Engineer: A phenylalanine, one of an adjacent pair, stands out in the last strand of our target, the GOLD domain of mouse transmembrane emp24 domain-containing protein 5.

The target sequence is: KECFYQPMPLKASLEIEYQVLDGGELDIDFHLTSPEGRTLVFEQRKSDGVHTIETEDGDYMFCFDNTFSTISEKVIFFELIL

The starting minibinder, our first parent, is: RRERLELRRRLYRFLLRRYPEASEGGIFRLINVRDRDRDILVVVDGNGDIIAEYDYEEIIEEAEAAQ

Analyst: Every structure and binding outcome here is computed rather than measured.

Engineer: Is binding impaired by G to Y at position 48 of the binder?

Analyst: No, it's predicted to be preserved. The parent has no reliable pose, while this loop tyrosine lies against target E2 and F4. That brings no clear advantage, so the parent stays.

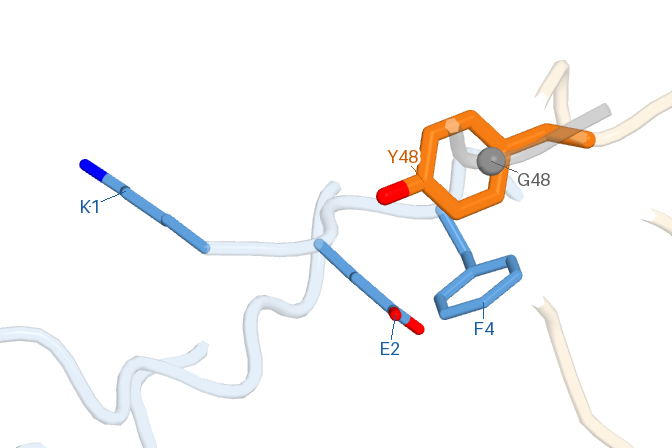
G to Y at position 48, with the old residue gray, the new one orange and target K1, E2 and F4 blue. Only one of the repeated predictions is pictured each time, with dashes for its possible hydrogen bonds; the text follows the consensus of the predictions, so the two can differ.

Engineer: Can I order I to R at position 27 with L to Y at position 30 without worrying about losing binding?

Analyst: No, predicted binding probably drops, so we keep the parent. Both changes replace aliphatic side chains in the binder's first strand, but neither design docks convincingly, leaving the cause open.

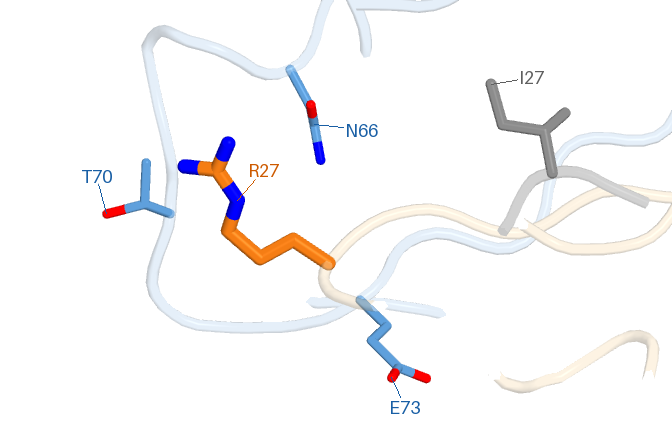
I to R at position 27 near target N66, T70 and E73, with the parent overlaid on the mutant's pose.

Engineer: Tell me if R to I at position 34 compromises binding.

Analyst: It probably does in the predictions, so R34 stays. The first strand loses a positive charge, but there are no dependable contacts to explain the result.

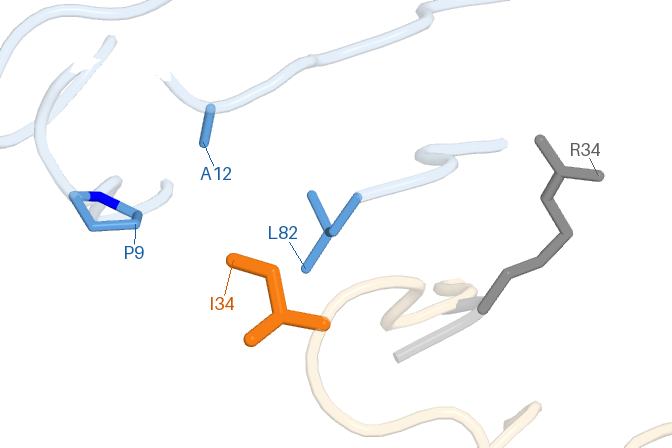
R to I at position 34 near target P9, A12 and L82, with the parent overlaid on the mutant's pose.

Engineer: Is binding impaired by I to L at position 31?

Analyst: No, it's expected to be preserved. This only reshapes a hydrophobic side chain in the first strand. The pose remains uncertain and the parent stays.

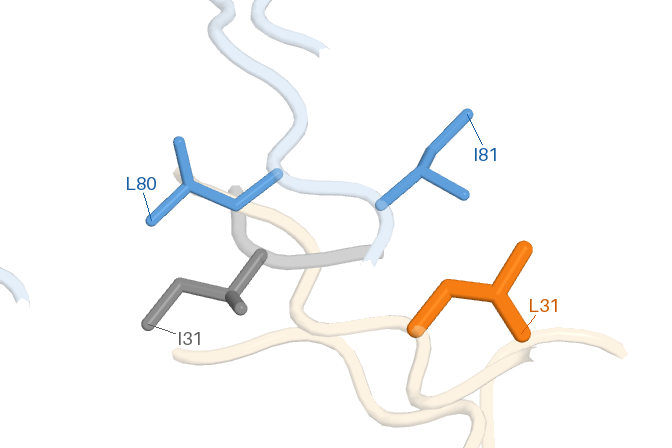
I to L at position 31 near target L80 and I81, with the parent superimposed.

Engineer: Can I order Y to V at position 12 without losing binding?

Analyst: Yes, predicted binding holds steady. Removing this ring from the first helix leaves the docking unresolved, and we keep Y12.

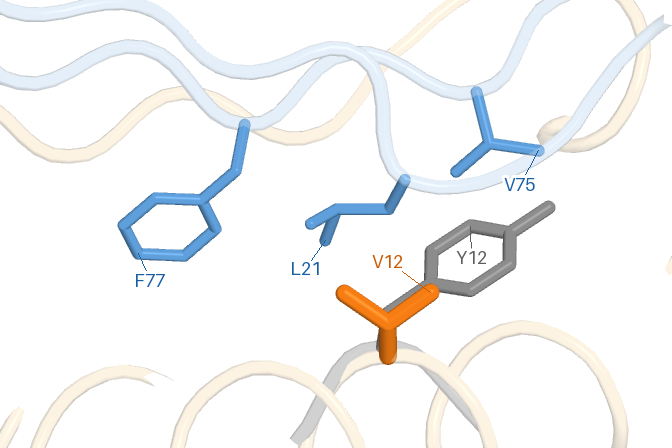
Y to V at position 12, with target L21, V75 and F77.

Engineer: Tell me if V to F at position 33 compromises binding.

Analyst: No, modelled binding is about the same. Extra bulk in the first strand still gives no trustworthy pose, so V33 stays.

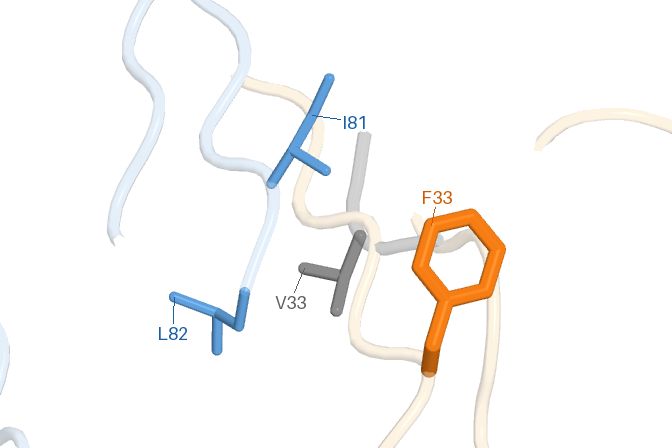
V to F at position 33 near target I81 and L82, with the parent superimposed.

Engineer: Is binding impaired by V to D at position 44?

Analyst: No, it's computed to be preserved. The aspartate, in the second strand, sits near the like charge of target E2. Any repulsion may matter little when the parent itself has no settled pose. We keep V44.

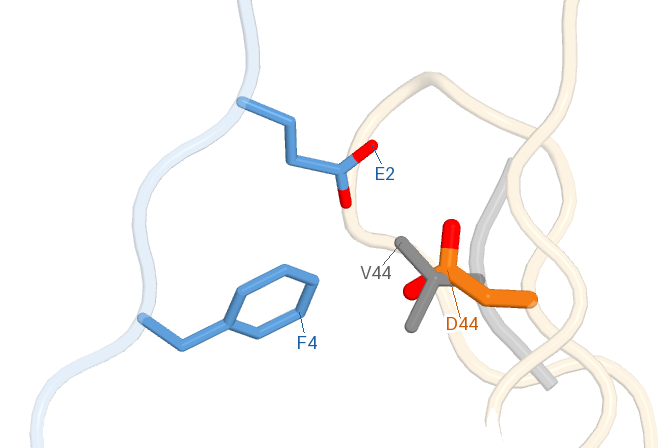
V to D at position 44, with target E2 and F4.

Engineer: Can I order F to V at position 28 without losing binding?

Analyst: Yes, binding is expected to hold steady. A smaller hydrophobic residue in the first strand leaves the placement just as unclear, and the parent stays.

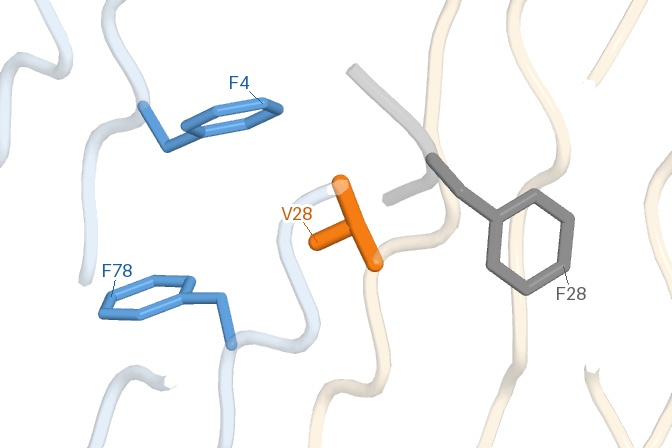
F to V at position 28 near target F4 and F78, with the parent superimposed.

Engineer: Tell me if F to N at position 28 with R to M at position 29 compromises binding.

Analyst: It doesn't; it greatly strengthens predicted binding, and this mutant becomes the parent. A defined pose now appears. Binder N28 forms backbone hydrogen bonds with target K74 and I76, pairing strand to strand, while binder M29 nestles against target F4, F64, I76 and F78.

That hydrophobic patch plausibly suits a flexible, nonpolar methionine much better than a charged arginine. Replacing F28 with valine makes little difference, so losing the ring alone seems insufficient. Still, neither N28 nor M29 appears separately, and the credit belongs to the pair.

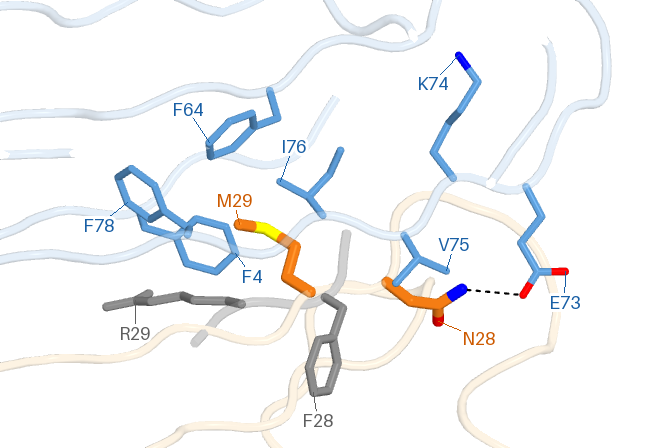
F to N at position 28 and R to M at position 29, with target F4, F64, E73, K74, V75, I76 and F78.

Engineer: Is binding impaired by A to L at position 22?

Analyst: Not at all; it's predicted to be enhanced, and L22 joins the parent. The loop alanine has no consistent target contact, and leucine only grazes target E73. Elsewhere, Y56 in the binder's second helix comes to rest on target F77. The effect may be indirect, since the leucine's own contact hardly explains it.

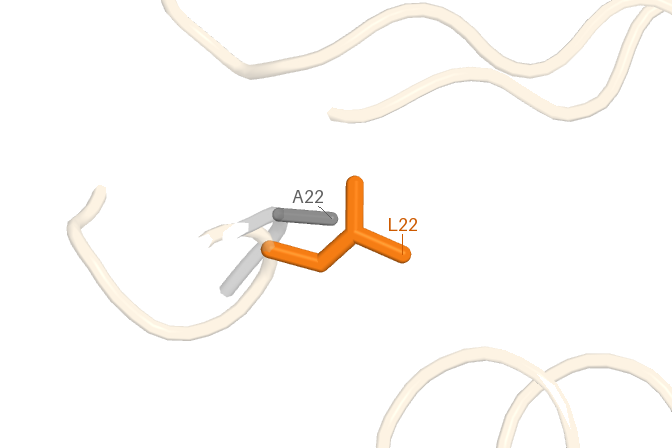
A to L at position 22, with no target residue close enough to draw.

Engineer: Can I order R to W at position 8 without worrying about losing binding?

Analyst: Yes, modelled binding holds steady. From the first helix, R8 forms salt bridges with target E17 and E79, hydrogen bonds to Q19 and lies against L21 and F77. Tryptophan gives up those polar bonds but covers Q19, L21 and F77, which may compensate.

Binder G48 also gains a backbone hydrogen bond to target E2, while binder R4 loses its salt bridge to target E17 and binder R34 its contact with target I81. With no net gain, R8 stays.

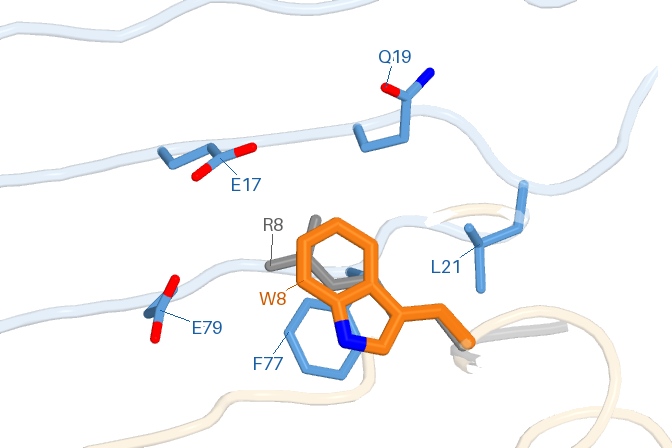
R to W at position 8, with target E17, Q19, L21, F77 and E79.

Engineer: Tell me if N to L at position 32 compromises binding.

Analyst: It doesn't; it slightly strengthens predicted binding, and L32 is carried forward. In the first strand, both residues touch target F77 and E79 and make backbone hydrogen bonds with F78 and L80. Leucine is probably the better neighbor for the nonpolar ring of F77. Binder L5 also picks up contact with target L21.

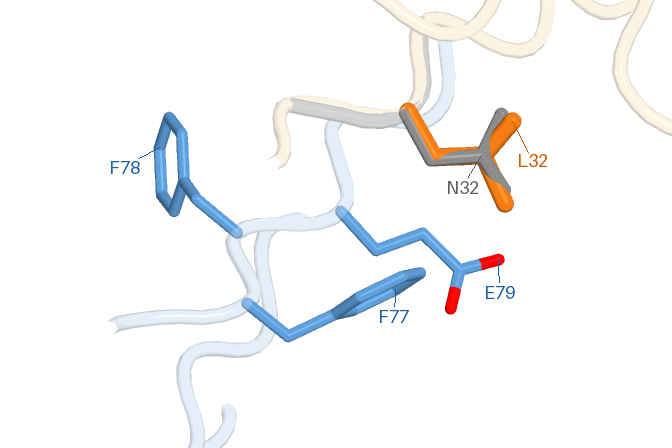
N to L at position 32, with target F77, F78 and E79.

Engineer: Is binding impaired by G to K at position 48?

Analyst: No, it's predicted to be preserved. The loop glycine just brushes target E2, whereas lysine lies along it and hydrogen bonds to the backbone of target C3. However, binder R4 loses its salt bridge to target E17, and binder I27 its contact with target D65. Gains and losses may cancel, and we keep G48.

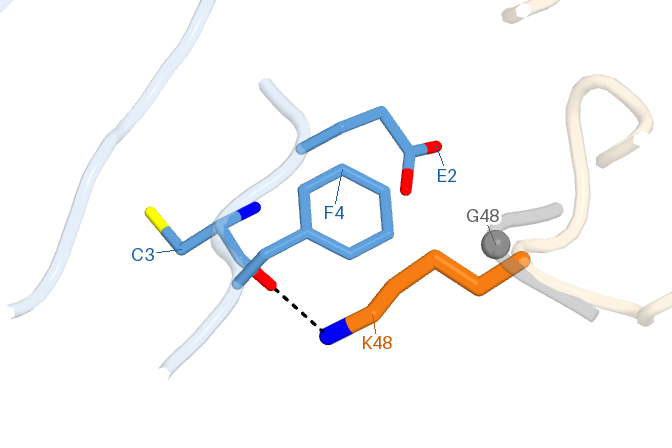
G to K at position 48, with target E2, C3 and F4.

Engineer: Can I order R to V at position 8 with I to M at position 27 without losing binding?

Analyst: Yes, binding is expected to hold steady, and the parent stays. Of the arginine's contacts, valine keeps only target F77, though binder R4 gains a salt bridge to target E79. At position 27, methionine keeps target E2 and F64 and trades D65 and N66 for I28 and I76.

Binder L5 and M29 lose touch with target L21 and F78 respectively, and binder G26 loses its backbone bond to target S72. The interface seems able to rearrange, although one change could be masking the other.

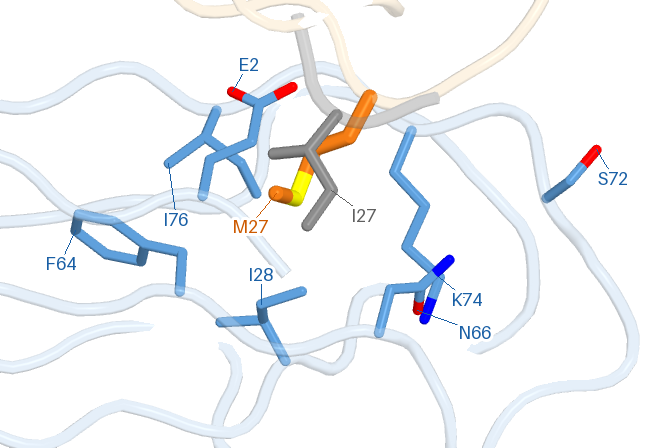
I to M at position 27, with target E2, I28, F64, N66, S72, K74 and I76.

Engineer: Tell me if N to A at position 28 with L to P at position 32 compromises binding.

Analyst: Yes, predicted binding is severely compromised, so we keep the parent. Alanine retains the backbone bonds to target K74 and I76 but loses asparagine's hydrogen bond to E73. Proline still touches target F77 and E79, but the backbone bonds to F78 and L80 disappear. Binder L5 and L30 lose contact with target L21 and F77 respectively, and binder R8 loses its salt bridge to target E79, although binder Y12 gains packing and a hydrogen bond with target D22.

Proline has no amide hydrogen to donate and fits strands poorly, so disrupted pairing is a likely cause. The alanine's share cannot be separated out.

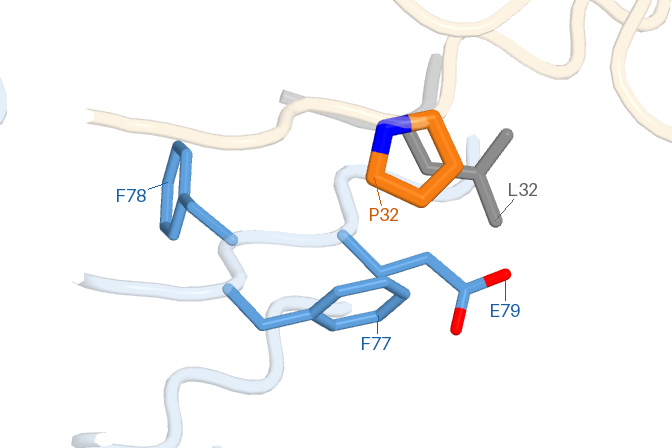
L to P at position 32, with target F77, F78 and E79.

Engineer: Which design comes out best overall?

Analyst: The one carrying L22, N28, M29 and L32, which has a confident modelled interface and is predicted to bind far better than the start.

Its sequence is: RRERLELRRRLYRFLLRRYPELSEGGINMLILVRDRDRDILVVVDGNGDIIAEYDYEEIIEEAEAAQ

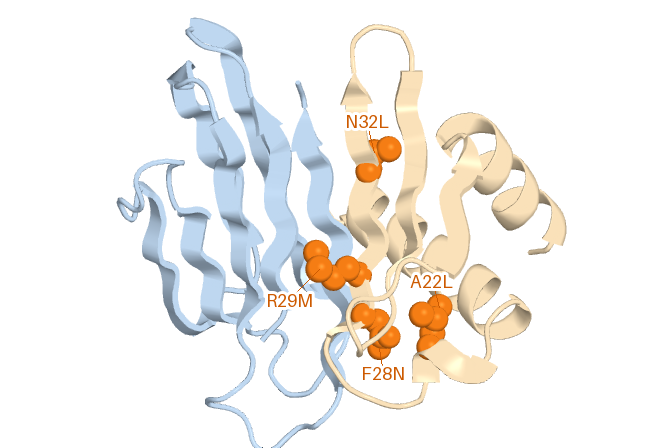
The whole final complex, with the target pale blue, the binder pale orange and side chains that differ from the start as orange spheres.

Engineer: What does this target want from a binder?

Analyst: The predictions favor strand pairing, with the backbones of binder G26, N28, L30, L32 and R34 bonding along the target from S72 to L82. On one face, they favor nonpolar side chains, with binder M29 and I31 on the patch around target F4 and F78. On the other, binder L30, L32, L41 and Y56 gather around target F77. Polar residues flank this core, with binder N28 reaching target E73 and binder R34 reaching target E79. Leucine is also favored at loop position 22, for unclear reasons.

In the first helix, binder R4 and R8 meet the target's glutamates, though position 8 also accepts a hydrophobic residue. Larger side chains at position 48 add contacts without predicted benefit. The predictions argue against proline in the pairing strand and charge against the hydrophobic patch, though both inferences rest on paired changes.